# Mutations in a minibinder against an Alphaproteobacteria hydroxylase domain

The target was an aspartyl/asparaginyl/proline hydroxylase domain-containing protein from Alphaproteobacteria.

Target sequence: MLLEAPVRELGPVDYLPLKQAVEAVKAEAWFADQIRQQSFEQHRQTQSLVMLFSTAWPDPVIEKRSGWDYFAEPANTLIDSIIANNYPPGGRIIRAMAARLTAGGRIARHRDVHPSFAAAHRIHVPLVTNPDCDFVIRGLSHNLKEGQAYEVSNLDYHAVTNLGSDRTHFIFDYTLQ

Starting binder sequence: MEVTVLAAYYSDESDQWLVLVKIKDDDGNEEEIAVSPEYNDDEDDDVKAEFVGDKLIVTVGGKKYIFDKDEYNQEV

In silico complex, binder last:
Amino acid sequence: MLLEAPVRELGPVDYLPLKQAVEAVKAEAWFADQIRQQSFEQHRQTQSLVMLFSTAWPDPVIEKRSGWDYFAEPANTLIDSIIANNYPPGGRIIRAMAARLTAGGRIARHRDVHPSFAAAHRIHVPLVTNPDCDFVIRGLSHNLKEGQAYEVSNLDYHAVTNLGSDRTHFIFDYTLQ
Amino acid sequence: MEVTVLAAYYSDESDQWLVLVKIKDDDGNEEEIAVSPEYNDDEDDDVKAEFVGDKLIVTVGGKKYIFDKDEYNQEV
């Protein structure tokens, strides 16, 4: 959703069980569950392991993807902790994934435009990151820290550059609609 | 203004199709930006992009999507 500040800090989280589960996933699995064919260059820069996927709005149908089999238990534990500490209970998780931006990779400036993004909190937890990651949102640079949780204003224009080693975030959307 | 299509792909993170373009202005400055046509399918559709005046026109499978300056030139 659109936030007053570009990024809201939610504090430190117990992320290590999830990090370990995601790091144990074999490299080929990062390409096996693509919704559509992507260009070879885009597959090299951005990779994802989708845990939960939404196919409808405003009545979302939530589907489990390959990420569920790899890391759902530690992911749901982390999600539950973040929600209990920061948000009202009784909502739904409509998206969840591990997202990798490879070394030297970029995510071009864009907005998240699907109507569900206006109704959901988007939370990032960096599992693996480096000091040369630049998350630009509303024209302001941020280096999101490993093992911290952040809500991001993803309805604003945002871009990411990674001039360091591979970066992996856990991302989920929580809606109280 | 010149435009080149670099890629068209579905972003799992953004849950949308993104058309990545390189825009070169009349001073030779280049910027990469993604725009989201409401393209929702399946096909190996040809993706083209051009400027008509200050409007960026993206064509996907014969359907045109029009982006105004505030949609492709956010840092001006």

All structures and binding outcomes described here were computed, and none was measured.

## Alanine 34 to lysine

Binder Ala34, on the third strand, shared a backbone hydrogen bond with target Arg109. Mutating it to lysine was predicted to destabilize the complex severely. No reliable binding pose emerged, possibly because a long, positive side chain fitted poorly beside that arginine. The starting binder remained the parent.

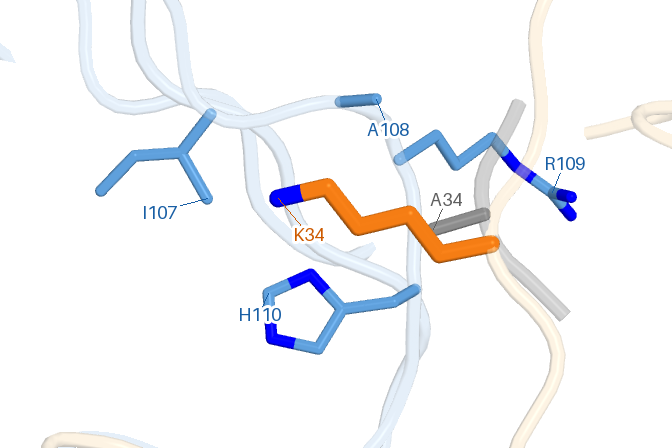
Alanine 34 to lysine near target Ala108, Arg109 and His110, with the old side chain gray, the new one orange and target residues blue. In every panel, a dashed line is a polar contact in that particular model; only those that persist from model to model count as bonds in the text.

## Aspartate 12 to phenylalanine, serine 36 to asparagine, asparagine 73 to isoleucine

All three mutations lay in binder loops. Asp12 hydrogen-bonded to target Ser48 and touched Val50, while Ser36 and Asn73 grazed target Val113 and Arg109, respectively. The modelled interaction got stronger, and this design became the parent.

In a shifted pose, Phe12 lay against target Asp33, Gln34 and Val50, Asn36 met target Val113, and Ile73 had no lasting contact. Binder Tyr39 also reached Val113, and binder Asp45 gained a salt bridge to target Arg111 and a hydrogen bond to Tyr157, although some other contacts disappeared. Broader packing may have helped, but no single mutation could be credited.

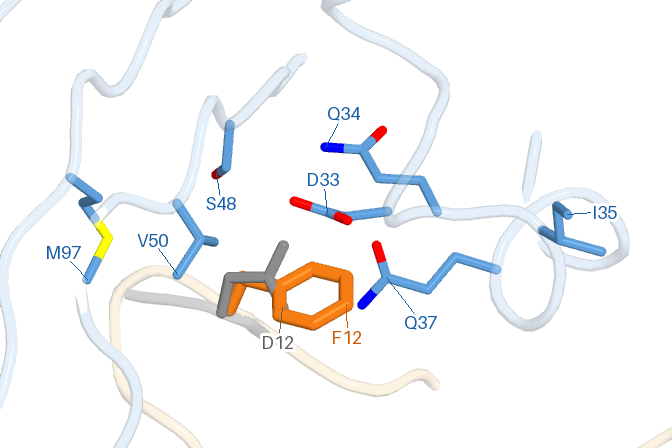
Aspartate 12 to phenylalanine, with target Asp33, Gln34, Ser48 and Val50.

## Tyrosine 10 to phenylalanine

Tyr10, on the binder's first strand, only brushed target Phe53. Removing its hydroxyl was predicted to diminish binding. Phe10 settled against target Ile35 and Phe53, but the binder moved, and its Asn36 and Tyr39 lost touch with target Val113. The local gain apparently did not repay the losses elsewhere.

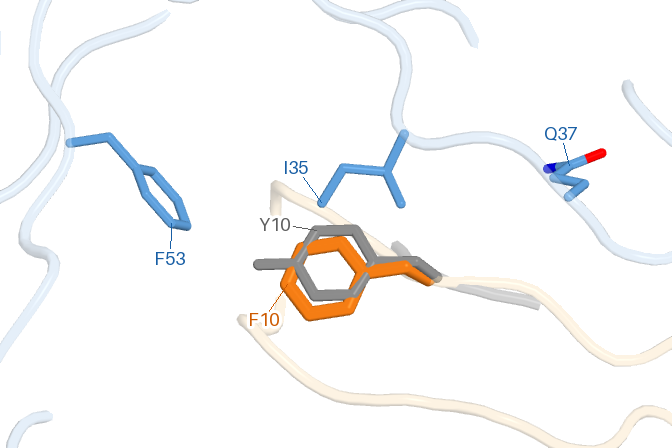
Tyrosine 10 to phenylalanine, with target Ile35, Gln37 and Phe53.

## Glycine 61 to asparagine

Binder Gly61 occupied a loop with no persistent target contact. Asparagine there was predicted to stabilize the complex, and the mutation was carried forward. Asn61 did not engage the target either. Elsewhere, binder Glu13 reached target Met97 and binder Glu75 hydrogen-bonded to target His43, while the salt bridge from binder Glu32 to target Arg106 was lost. Any benefit was presumably indirect.

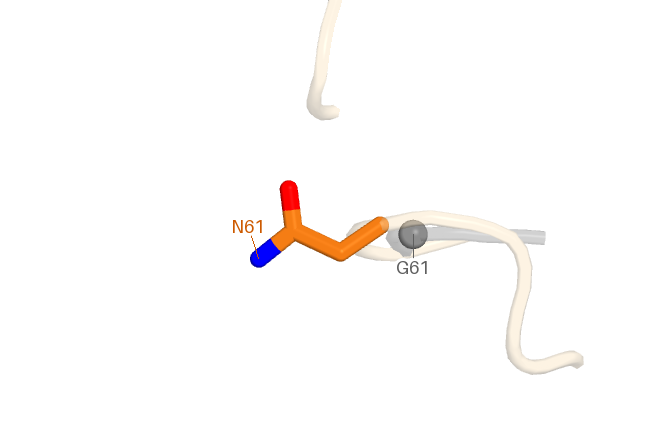
Glycine 61 to asparagine, with no target residue near enough to draw.

## Phenylalanine 12, glutamine 16 and tyrosine 39 to tryptophan

In the parent's loops, Phe12 touched target Asp33 and Gln34, and Tyr39 covered target Val113, His114 and Pro115. Gln16, on the binder's second strand, hydrogen-bonded to the backbone of target Arg111. With tryptophan at all three positions, the modelled interaction became far weaker. The binder could not be placed with confidence, perhaps because of the combined bulk.

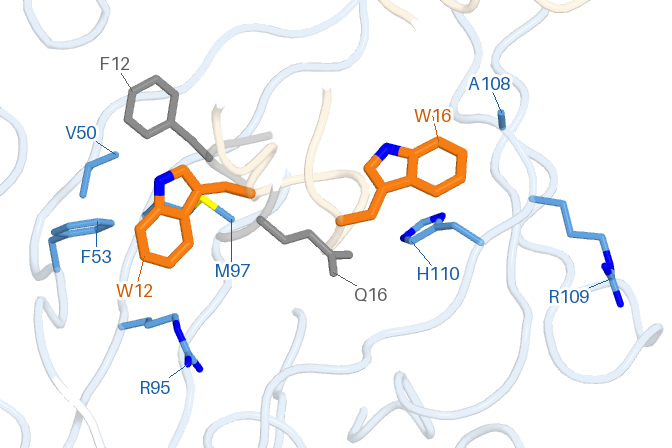
Phenylalanine 12 and glutamine 16 to tryptophan, with target Val50, Phe53, Arg95 and His110.

## Serine 14 to glutamate, aspartate 15 to glutamate, isoleucine 73 to leucine

Binder loop residue Ser14 lightly contacted target His110, Asp112, Phe117 and Arg122. Asp15, on the second strand, rested against target Phe53 and formed a salt bridge with Arg95, while binder loop residue Ile73 now touched target Phe40. Together, the mutations were predicted to diminish binding sharply.

Glu15 kept the aspartate's contacts, whereas Leu73 lost Phe40. Glu14 gained a hydrogen bond to target His110 and a salt bridge to Arg122, but approached the negative Asp112. Repulsion may have outweighed those gains, though this design did not isolate it.

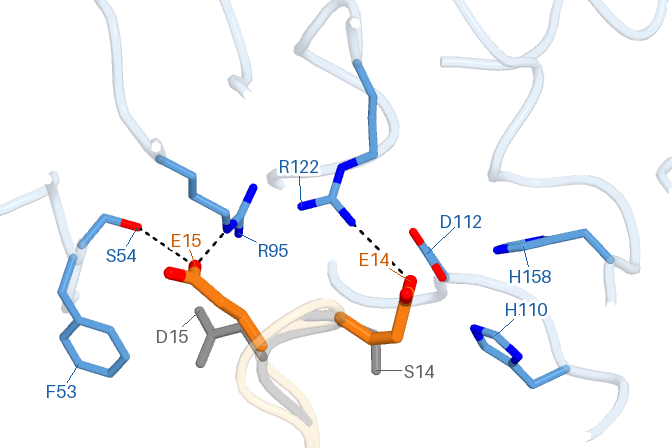
Serine 14 and aspartate 15 to glutamate, with target Phe53, Arg95, His110, Asp112 and Arg122.

## Tyrosine 10 to phenylalanine alongside Asn61

This mutation was repeated in the current parent, where Tyr10 skimmed target His43 and Phe53. It was predicted to destabilize the complex greatly. Phe10 leaned on Phe53, the pose shifted again, and binder Tyr39 lost target Val113 and His114. Both results suggested that the hydroxyl helped maintain the binder's orientation, although it made no steady hydrogen bond to the target.

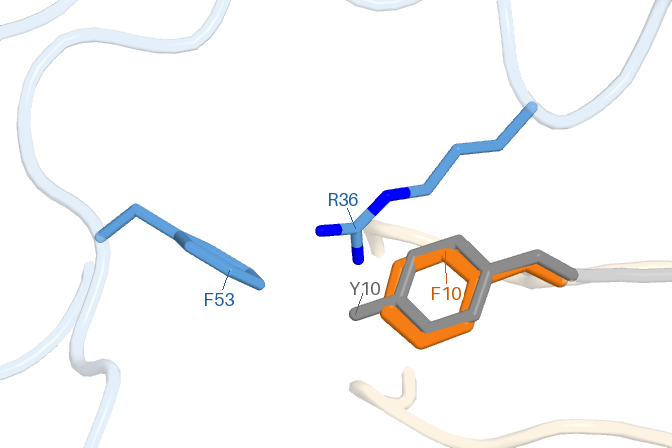
Tyrosine 10 to phenylalanine, with target Arg36 and Phe53.

## Glutamine 16 to methionine

Methionine replaced binder Gln16, the hydrogen-bond partner of the target's Arg111 backbone. The modelled interaction weakened. Met16 made only glancing contact with target Val113, and the likely cost was the missing amide, whose hydrogen bond methionine could not reproduce.

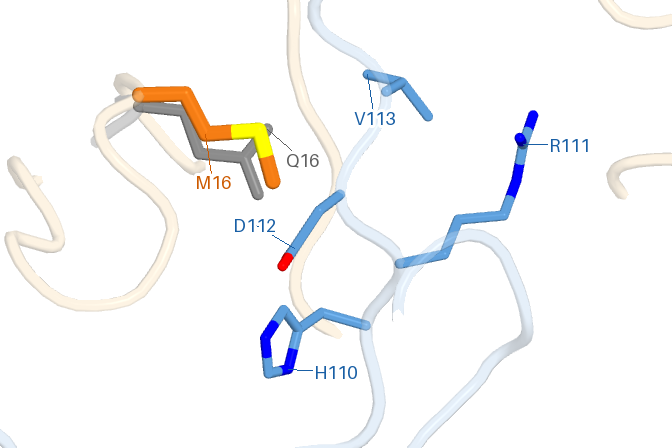
Glutamine 16 to methionine, with target His110, Arg111, Asp112 and Val113.

## Valine 21 to leucine

Val21, on the binder's second strand, had no sustained contact with the target. Leucine at this position was predicted to diminish binding. It also stayed off the target, while binder Glu75 lost its hydrogen bond to target His43 and binder Glu32 regained target Arg106. These changes did not clearly explain the result.

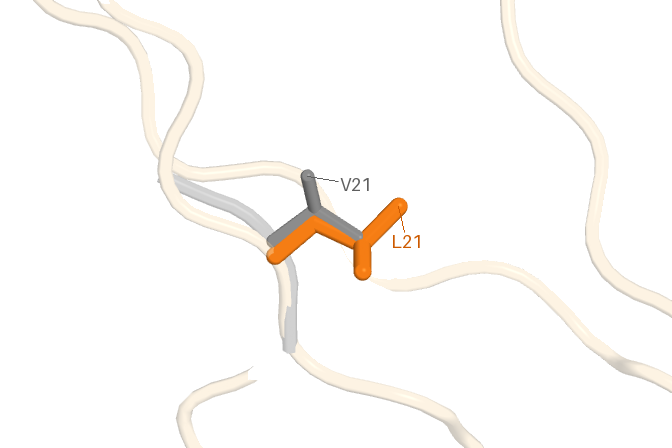
Valine 21 to leucine, with no target residue close enough to show.

## Aspartate 15 to leucine

Binder Asp15, which touched target Phe53 and paired with the charge of Arg95, was mutated to leucine. The modelled interaction got much weaker. Leu15 contacted target Phe53, Arg95, His114 and Phe117, but the salt bridge was gone, and in the shifted pose binder Ala34 lost its backbone bond to target Arg109. Extra nonpolar contact seemed a poor substitute for the charge pair.

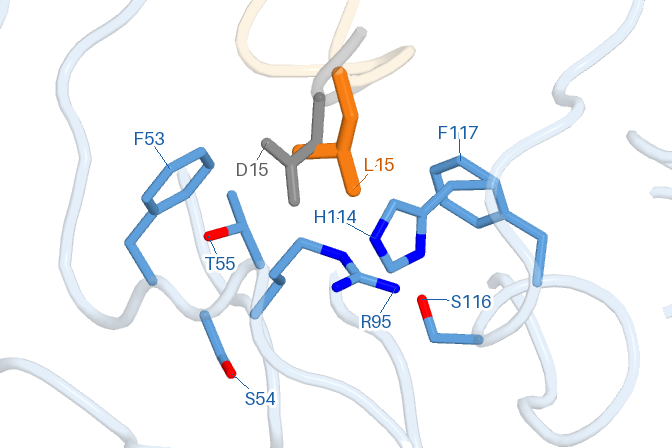
Aspartate 15 to leucine, with target Phe53, Arg95, His114 and Phe117.

## Alanine 34 to histidine

Histidine was placed at binder Ala34, whose backbone bonded to that of target Arg109. The mutation was predicted to destabilize the complex markedly. His34 kept that bond, added another to the backbone of target Ala108, and touched His110. The contacts did not account for the loss, though fitting a ring so near the target backbone may have introduced strain.

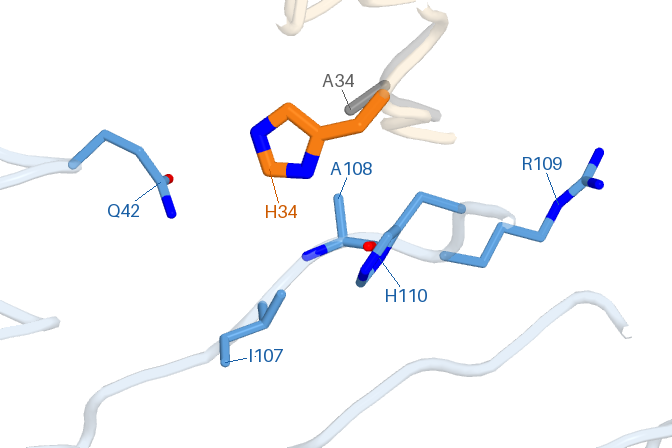
Alanine 34 to histidine, with target Ala108, Arg109 and His110.

## Isoleucine 33 to valine

Ile33, on the binder's third strand, lay against target Arg109 and Tyr157. Shortening it to valine was predicted to boost binding, and this design became the parent. Val33 retained Arg109 but released Tyr157, and binder Asp46 gained a salt bridge to Arg109. The smaller side chain may have given the arginine room for that pairing.

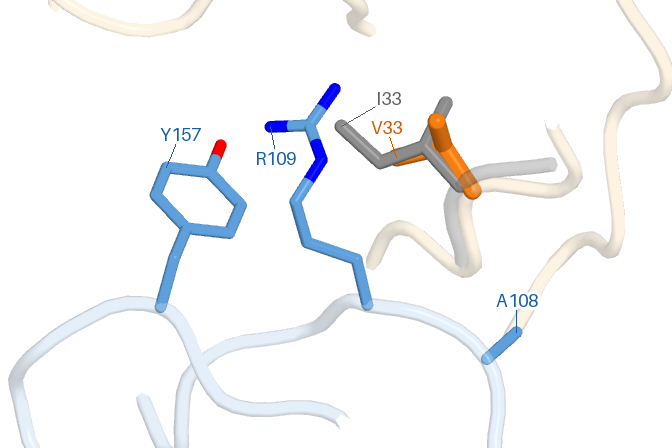
Isoleucine 33 to valine, with target Ala108, Arg109 and Tyr157.

## Alanine 34 to glutamate

Binder Ala34 still held its backbone bond to target Arg109. With glutamate in its place, the modelled interaction was far weaker. Glu34 preserved the bond and touched target Ala108, while binder Glu75 lost target His43. Since lysine, histidine and glutamate all fared badly, size probably mattered more than charge here.

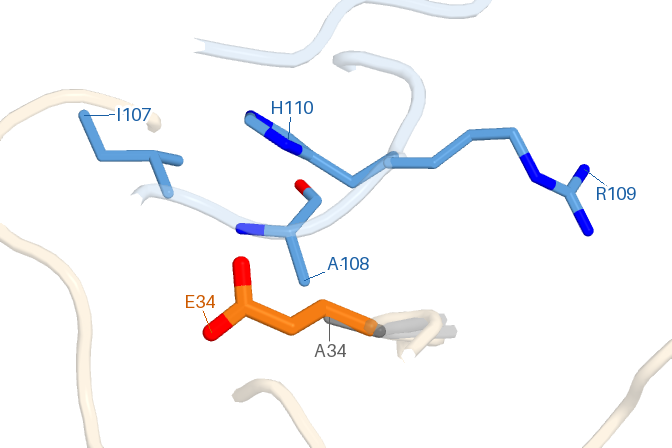
Alanine 34 to glutamate, with target Ile107, Ala108, Arg109 and His110.

## Glutamine 16 to valine, glutamate 32 to asparagine, asparagine 36 to aspartate

In the parent, Gln16 bonded to the target's Arg111 backbone, third-strand Glu32 formed a salt bridge with target Arg106, and loop residue Asn36 touched target Val113. The combined mutations were predicted to diminish binding severely. No dependable pose was found. Removing a hydrogen-bonding amide and a charge pair together was a plausible cause, but the individual effects were unresolved.

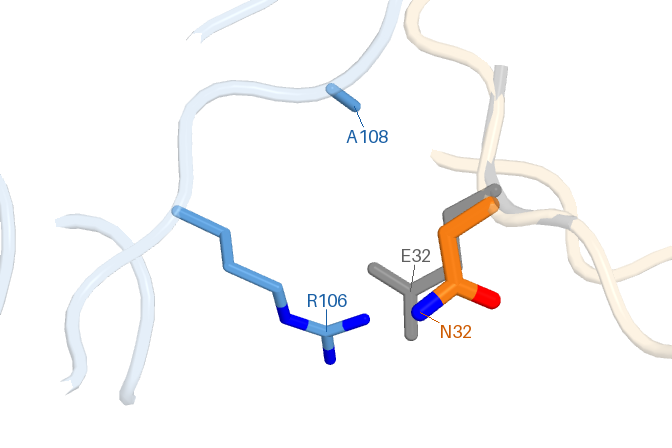
Glutamate 32 to asparagine, overlaid on the parent's pose, with target Arg106 and Ala108.

## Alanine 7 to asparagine, phenylalanine 12 to alanine, valine 33 to leucine

The binder's first-strand Ala7, loop Phe12 and third-strand Val33 contacted target Phe40, Gln34 and Arg109, respectively. Mutating all three was predicted to destabilize the complex substantially.

Asn7 hydrogen-bonded to target Ser39, Ala12 scarcely reached target Ser48, Val50 and Met97, and Leu33 touched target Arg109 and Tyr157. Binder Asp42 and Asp46 lost their salt bridges to target Arg111 and Arg109. Removing the ring at position 12 and restoring bulk at 33 may both have contributed.

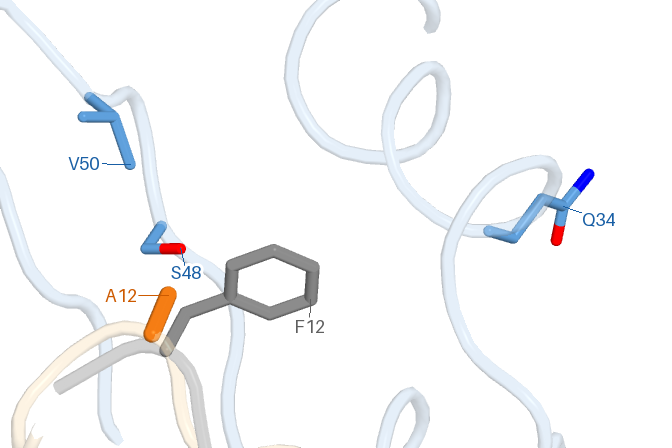
Phenylalanine 12 to alanine, with target Gln34, Ser48 and Val50.

## The final design and what the predictions favored

The best design combined aspartate 12 to phenylalanine, isoleucine 33 to valine, serine 36 to asparagine, glycine 61 to asparagine and asparagine 73 to isoleucine. Its modelled interaction was far stronger than that of the starting binder, and its interface was confidently predicted.

Final binder sequence: MEVTVLAAYYSFESDQWLVLVKIKDDDGNEEEVAVNPEYNDDEDDDVKAEFVGDKLIVTVNGKKYIFDKDEYIQEV

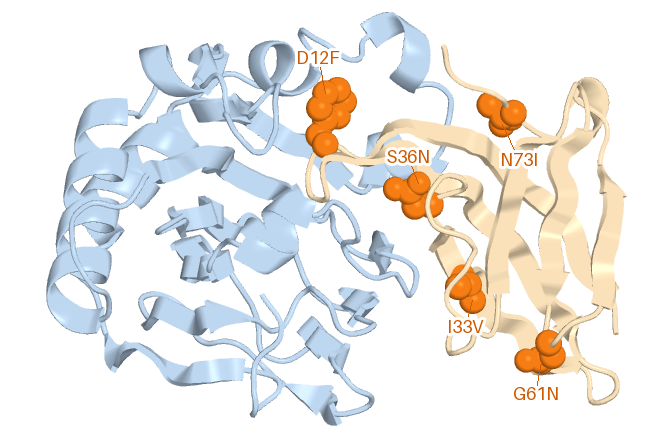
The final complex, with the target pale blue, the binder pale orange and side chains differing from the start as orange spheres.

The predictions favored acidic binder residues facing the target's arginines: Asp15 at Arg95, Glu32 at Arg106, Glu31 and Asp46 at Arg109, and Asp42 and Asp45 at Arg111. Where the binder's third strand met the target backbone, they preferred compact side chains, valine at 33 and alanine at 34. They also favored a hydrogen-bonding glutamine at binder position 16 and tyrosine over phenylalanine at 10. Binder Phe12 against target Gln34, and binder Asn36 and Tyr39 against target Val113, supplied packing, although none was tested alone.

The changes to avoid in the binder were enlarging residue 34, making residue 15 or 16 nonpolar and, less certainly, introducing several tryptophans at once or an acid at 14 beside target Asp112. Added contacts often accompanied weaker predicted binding, so preserving the existing charge pairs and backbone hydrogen bonds appeared more useful than simply touching more of the target.